# Side-chain substitutions in a minibinder against a Euplotes harpa AP2/ERF protein

The binder covers a surface of the Euplotes harpa AP2/ERF domain-containing protein where a helix near the N-terminus lies beside aromatic loop residues, forming a nonpolar patch with charged edges. All structures and effects described here are model-based predictions, and none has been tested by experiment.

Target sequence: MSKYDFSGKATALLDVLLSFGNKTVVEGKAKSASRARSASQSRSQFIGVSKNGDKWQALITVNKRKTYIGSYSCEQHAAVAFDFYSIVLHYFTATTNFSYAKQDVIDMIANFKNNGDELRPEELHF

Starting minibinder, 63 residues: PHEREVEEFAAQIRQIPEESDLYEMAQLALDALEAQKGKSLEKQRQLAEIIRVVLEHARRAAQ

In silico complex, binder last:
Amino acid sequence: MSKYDFSGKATALLDVLLSFGNKTVVEGKAKSASRARSASQSRSQFIGVSKNGDKWQALITVNKRKTYIGSYSCEQHAAVAFDFYSIVLHYFTATTNFSYAKQDVIDMIANFKNNGDELRPEELHF
Amino acid sequence: PHEREVEEFAAQIRQIPEESDLYEMAQLALDALEAQKGKSLEKQRQLAEIIRVVLEHARRAAQ
Repeated sequence: MSKYDFSGKATALLDVLLSFGNKTVVEGKAKSASRARSASQSRSQFIGVSKNGDKWQALITVNKRKTYIGSYSCEQHAAVAFDFYSIVLHYFTATTNFSYAKQDVIDMIANFKNNGDELRPEELHF
Repeated sequence: PHEREVEEFAAQIRQIPEESDLYEMAQLALDALEAQKGKSLEKQRQLAEIIRVVLEHARRAAQ
């Protein structure tokens, strides 16, 4: 599978955010906990997250194809990872599990770049 | 007035190269602004400010 250029998109977003006066960048939505739809047994309350064995995997649709983000030991970390890549793809109108302030997004971008273009949500403190 | 603002932003966004991340960023914000017709004035102001900041960045990048 060809790599999608998340790094370039993250850089463009960072440049704009540094000029941005608003405090809140994205208002999140939680996946309904009462979803009754029959899916795999690894159903999650968060968008883009499903359980796989002992881990929680995050996937996001890019150009109509589901793209694997990563596997995490914590469900909330998988949800944050989904949210980050959603923001990098869709910017200020992204659909996310949680709400993010400008500094939160800046911190996520820094984490992503510092870890070789891979978000490590366990290192984030928001 | 809302429709006029949307059309004015659209004209400016068309000047950004379509392959640019800034074009996509501005266009997504404009789509969201258009969808806010008759809803939250605060969200409309926030989206308009986003578009203005992105347009300024696009103008600087073209220099």

Binder helix 2 faces the target with D21, E24, M25, L28 and A32, and helix 3 with K43, I50, V54 and H57. Every substitution is in the binder. Each design is made from, and compared with, the parent sequence, meaning the best one so far.

## The helix faces over target V16, F20 and F92

Design 1 carries I50Y and V54R in helix 3, and predicted binding is greatly reduced. In the parent sequence, I50 rests against target F20 and F92, and V54 against target V16. The variant has no reliable bound arrangement. A bulky phenol and a charged guanidinium group may both suit this nonpolar patch poorly, though their effects cannot be separated.

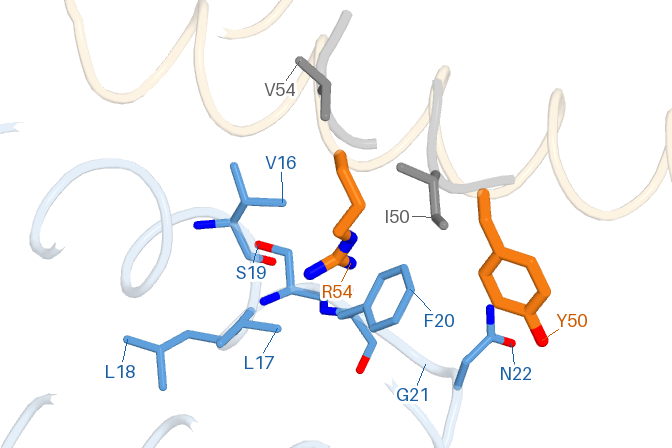
I50Y and V54R overlaid on the parent pose near target V16, S19 and F20, with old side chains gray, new ones orange and target residues blue. Throughout, dashed lines are the polar contacts of just the one model drawn; the text follows the consensus of the predictions, so the two can differ.

Design 2 pairs L28Q with I50L and is predicted to be very harmful. Binder L28 lies against target H90; glutamine keeps that contact and adds target Y91, while L50 still meets target F20 and F92. Binder Q46 and V53 also gain contacts, with target N22 and S19 respectively. The contacts do not explain the loss, and touching more of the target need not make a better design.

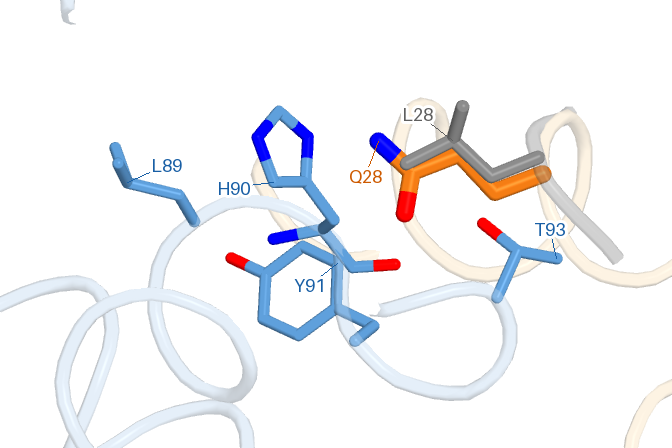
L28Q beside target L89, H90, Y91 and T93.

With M25W and I50L, design 3 has sharply reduced predicted binding. Binder M25 nestles among target A12, V16, Y91 and F92, and the variant cannot be placed with confidence. A rigid indole may be too large for a space filled by flexible methionine, but I50L, shared with design 2, could also contribute.

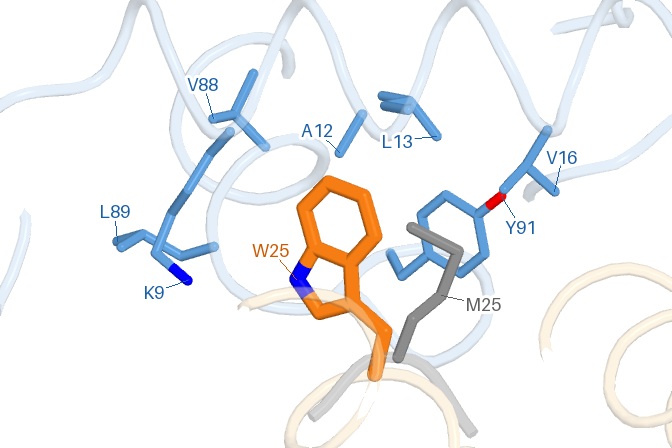
M25W among target K9, A12, L13, V16 and Y91.

Design 4 introduces L22N and I50V, and predicted binding is reduced. Binder position 22, in helix 2, only grazes target V16 before and after, and V50 still reaches target F20 and F92. Elsewhere, binder D21 loses its salt bridge to target K9, and binder H57 its hydrogen bond to target S19, suggesting a shift in how the helices sit.

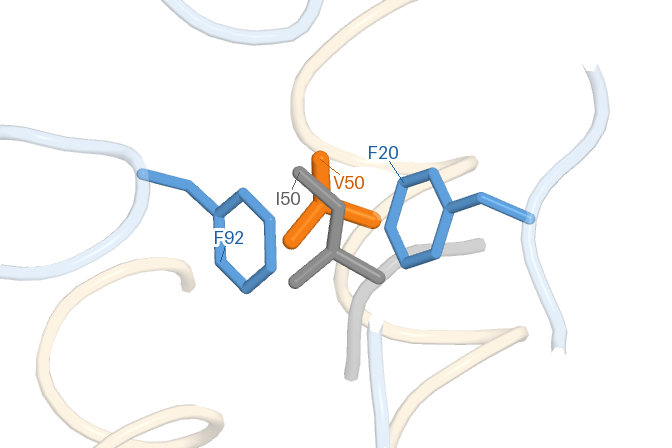
I50V next to target F20 and F92.

In design 5, E24N with V54F is predicted to be strongly harmful. Binder E24 normally forms a salt bridge with target K9 and leans on target Y91, while V54 covers target V16. No dependable complex emerges. Neutral asparagine cannot keep the charge pair, and phenylalanine may crowd the valine's site; either could account for the result.

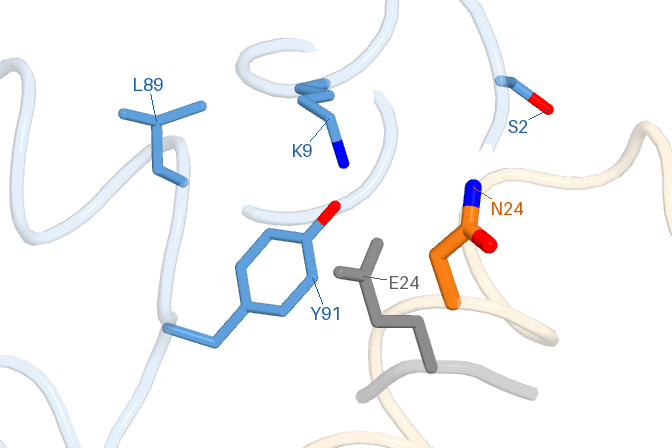
E24N with target S2, K9, L89 and Y91.

## Helix 2 around target K9

Design 6 combines D21F and M25I, and predicted binding is much reduced. Binder D21 touches target K9 and A12; phenylalanine extends this to target D5 and G8 but gives up the salt bridge with K9. Binder I25 keeps target A12, Y91 and F92 but no longer reaches V16. The added contacts, including binder L28 with target Y91, apparently do not make up for these losses.

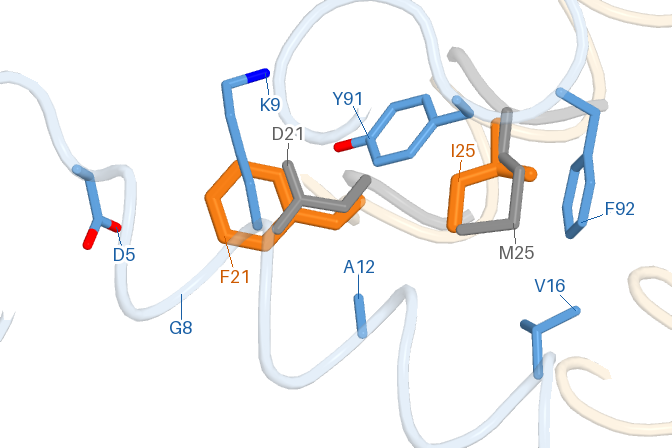
D21F and M25I facing target D5, G8, K9, A12, V16, Y91 and F92.

Design 7, with E24R and Q46E, is predicted to be harmful. Binder R24 stays against target Y91 and hydrogen-bonds to the backbone of target L89, but it sets a positive charge beside target K9, where glutamate makes a salt bridge. Binder position 46, in helix 3, has no lasting target contact in either form, so the charge reversal is the likelier cause.

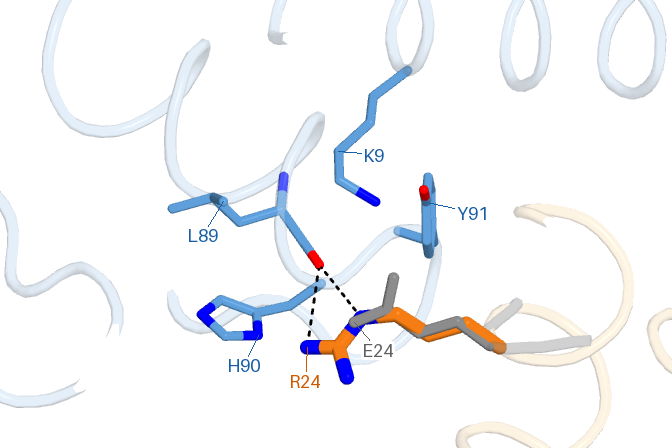
E24R near target K9, L89, H90 and Y91.

## The target helix and its flanks, from D5 to F20

Design 8 carries V53K and V54I, and predicted binding is improved. Where binder V53 only brushes target V16 and S19, lysine lies along target F20 and hydrogen-bonds to the backbone of S19. Its hydrocarbon stem and polar tip plausibly suit this helix end. Binder position 54 stays nonpolar and shifts from target V16 to F92. Binder L28 gains target Y91, while H57 loses its hydrogen bond to target S19. The credit belongs to the pair, and both enter the parent sequence.

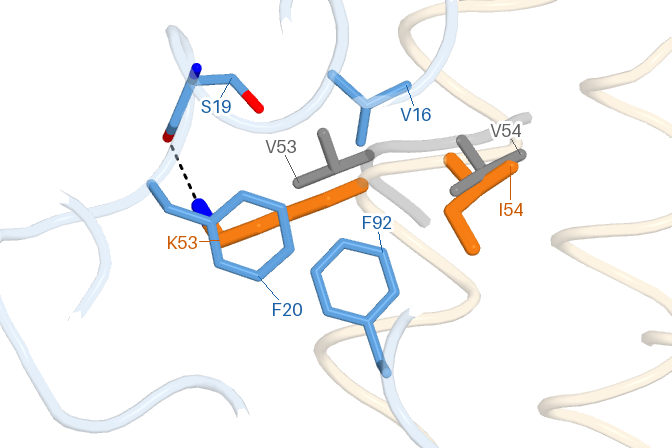
V53K and V54I with target V16, S19, F20 and F92.

Design 9 adds D21H and A61Q, which together are predicted to be helpful. Binder H21 trades the salt bridge with target K9 for a hydrogen bond to target D5, and lies against target G8, K9 and A12. Binder Q61, near the end of helix 3, just reaches target D15, whereas alanine has no regular partner. Binder E24 gains a hydrogen bond to target Y91, and binder E49 loses a salt bridge to target K23. The aspartate may be dispensable because E24 still pairs with target K9. Both substitutions are carried forward.

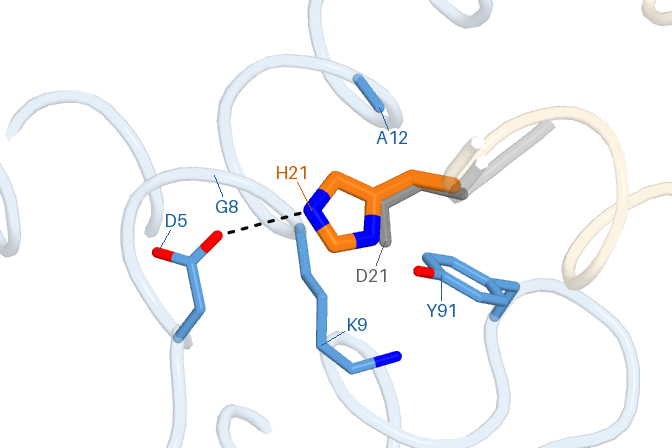
D21H beside target D5, G8, K9, A12 and Y91.

In design 10, H57T alone improves predicted binding. Threonine touches target D15 and V16, as histidine does. Around it, binder H21 gains close contact with target D5, K53 with target S19, and I54 with target V16, while binder A32 loosens from target T93. The smaller side chain may let the binder settle more snugly along the target helix. T57 joins the parent sequence.

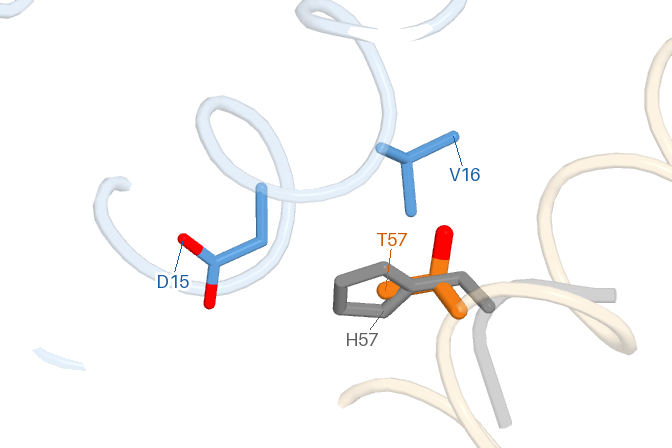
H57T next to target D15 and V16.

## The nonpolar centre and its charged neighbours

Design 11 makes the single substitution M25L, and predicted binding is greatly reduced. In the parent sequence, M25 now contacts target L13 as well as A12, V16, Y91 and F92. With leucine, the binder finds no trustworthy placement. The two side chains are similar in size and both nonpolar, so the likely difference is shape: an unbranched, flexible chain can reach where a forked one cannot.

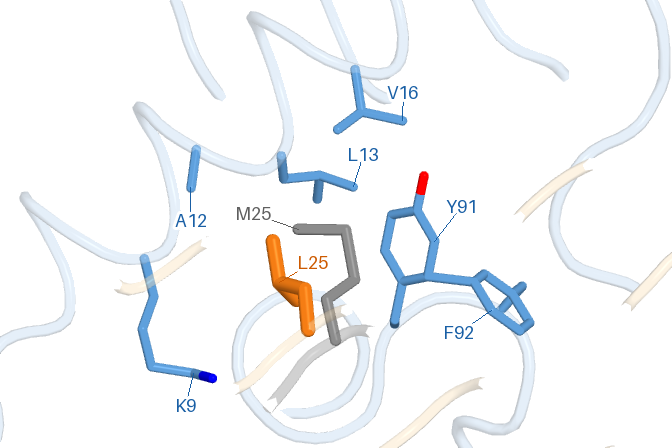
M25L among target A12, L13, V16, Y91 and F92.

Design 12 joins E24N to A32I and is predicted to be very harmful. Binder E24 supplies the salt bridge to target K9 and a hydrogen bond to target Y91, whereas A32 only skims target T93. The variant's position on the target is uncertain. Losing the glutamate is a plausible cause, as in design 5, but added bulk at binder position 32 cannot be excluded.

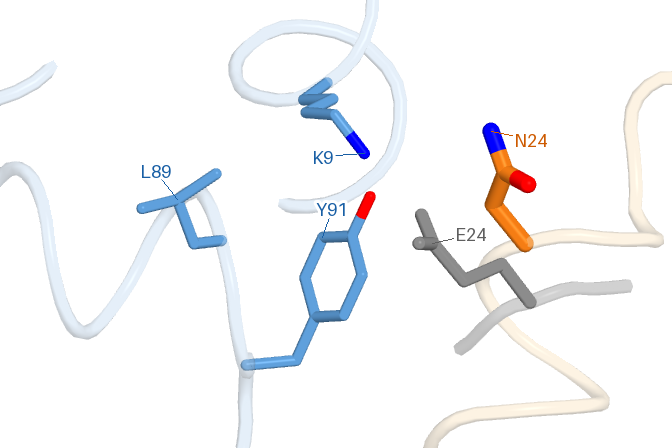
E24N overlaid on the parent pose near target K9, L89 and Y91.

For design 13, I54K by itself sharply reduces predicted binding. Binder I54 covers target V16, and the lysine variant yields no convincing complex. The cost of partly burying a charge is a likely reason, and it would also fit V54R in design 1. Lysine is accommodated one residue earlier, at binder position 53, where its tip can presumably stay in polar surroundings.

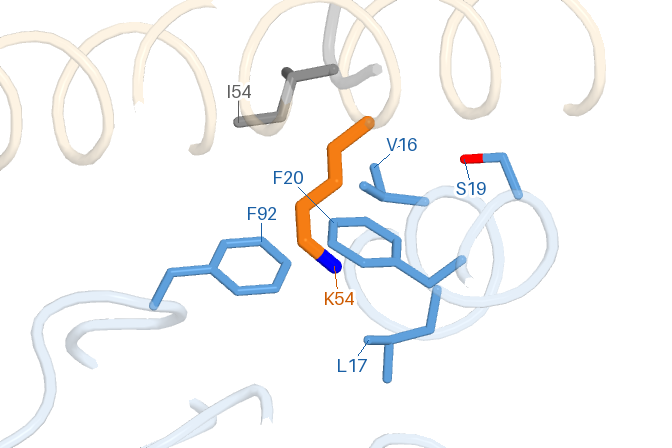
I54K overlaid on the parent pose among target V16, L17, S19, F20 and F92.

Design 14 carries T57K and Q61E, a pair predicted to be strongly harmful. Binder K57 keeps threonine's contacts with target D15 and V16 but forms no salt bridge with the aspartate. Binder Q61, which by now hydrogen-bonds to target D15, becomes a negative charge next to it. Repulsion probably contributes, and lysine may also undo the benefit of a small residue at position 57.

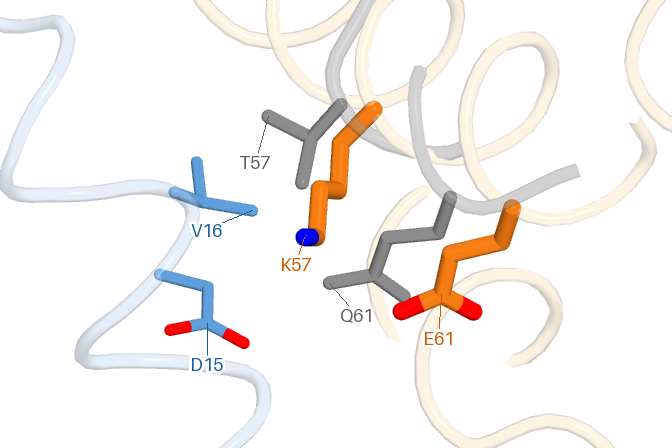
T57K and Q61E facing target D15 and V16.

In design 15, H21Y and M25Y leave predicted binding much reduced. They replace the histidine bonded to target D5 and the methionine lodged between the target helix and target Y91 and F92. No reliable arrangement shows what the tyrosines do. Given designs 3 and 11, a poor fit at binder position 25 is a reasonable inference, and H21Y cannot be judged separately.

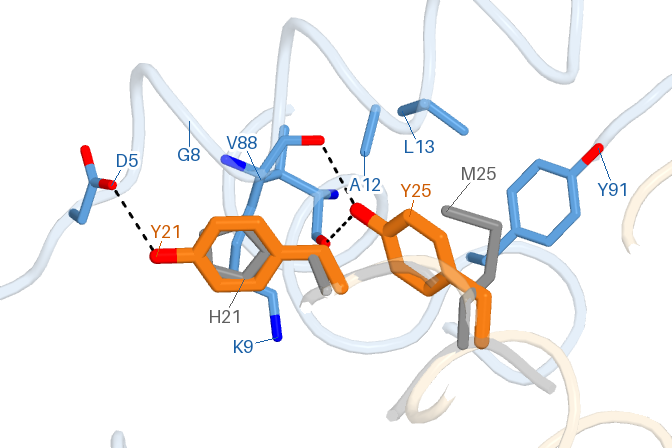
H21Y and M25Y with target D5, G8, K9, A12, L13 and Y91.

## Helix 2 and the target's aromatic residues

Design 16 introduces L28F and I50N, and predicted binding is greatly reduced. Binder L28 lies against target H90 and Y91, and I50 against target F20 and F92; the variant does not dock with any certainty. Asparagine would offer a polar amide to nonpolar rings, and phenylalanine may be too large for the leucine's place.

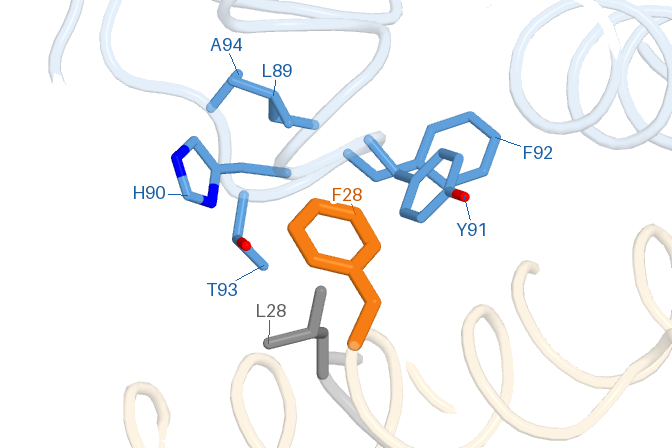
L28F overlaid on the parent pose beside target H90, Y91, F92 and T93.

Design 17, with H21L and L22N, is predicted to be very harmful. Binder L21 touches target G8, K9 and A12 but cannot make histidine's hydrogen bond to target D5. Binder position 22 goes from faint contact with target A12 and V16 to V16 alone, and binder M25 loses target L13. The missing hydrogen bond may matter. L22N also accompanies lost neighbouring contacts in design 4, so this leucine may help hold the binder in shape.

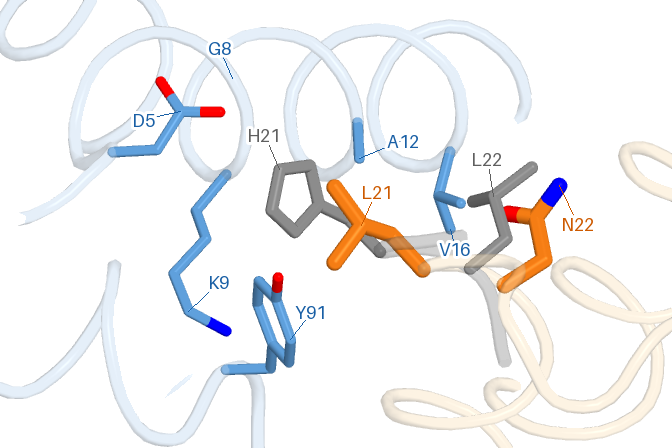
H21L and L22N near target D5, G8, K9, A12 and V16.

Design 18 pairs L28V with I50V, and predicted binding is essentially unchanged. Binder position 28 exchanges target H90 and Y91 for T93, while V50 retains target F20 and F92. Smaller aliphatic residues seem tolerated at both sites, at least together. This points toward L22N as the problem in design 4, although the background differs. The parent sequence stays as it is.

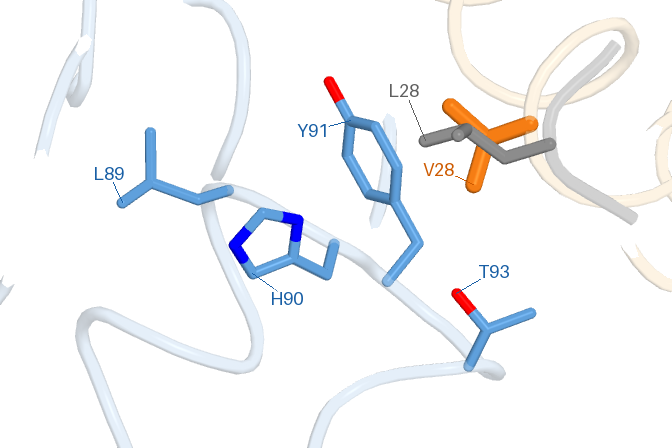
L28V beside target L89, H90, Y91 and T93.

Design 19 combines E24N and M25L, and predicted binding is sharply reduced. The pair removes both the glutamate that engages target K9 and Y91 and the central methionine, and no credible bound structure results. M25L alone causes a large loss in design 11, so this outcome says little about E24N.

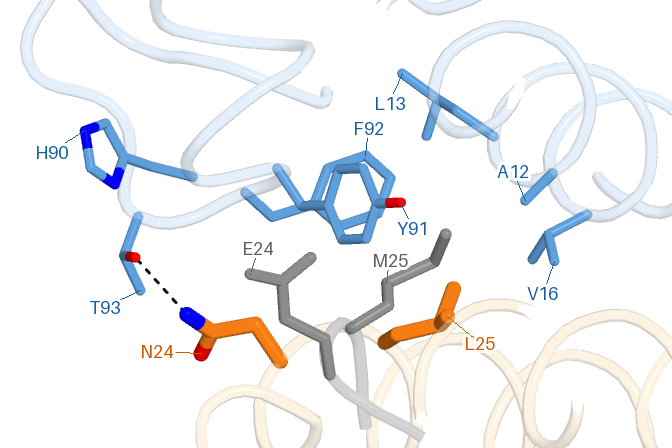
E24N and M25L with target A12, L13, V16, Y91 and F92.

## The whole interface

Design 10 is the best overall. It carries D21H, V53K, V54I, H57T and A61Q, and its predicted binding is greatly improved over the start, with a confidently modelled interface.

Final sequence: PHEREVEEFAAQIRQIPEESHLYEMAQLALDALEAQKGKSLEKQRQLAEIIRKILETARRQAQ

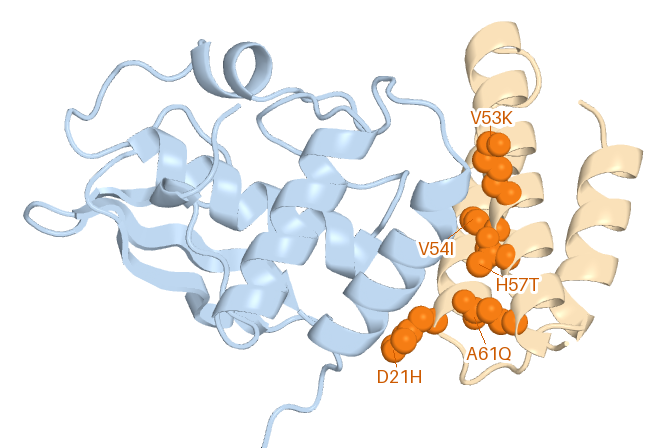
The final complex, with the target pale blue, the binder pale orange and the side chains that differ from the start as orange spheres.

The predictions favor a closely fitted nonpolar centre. Binder position 25 prefers methionine, reaching target A12, L13, V16, Y91 and F92; even leucine is predicted to be very harmful. Positions 50 and 54 favor isoleucine or valine over target F20, F92 and V16, and position 28 favors leucine near target H90 and Y91, with valine tolerated alongside I50V. At position 57, compact threonine does better than histidine.

Around this centre, the predictions favor polar partners matched to the target: binder H21 for target D5, E24 for target K9 and Y91, K53 for the backbone of target S19, and Q61 for target D15. The evidence for each comes from paired substitutions, so their individual worth is less certain.

The predictions argue against replacing binder M25 or putting lysine at position 54. Less directly, they disfavor aromatic or polar residues at binder positions 28, 50 and 54, leucine at 50, asparagine at 22 or 24, and like charges beside target K9 or D15.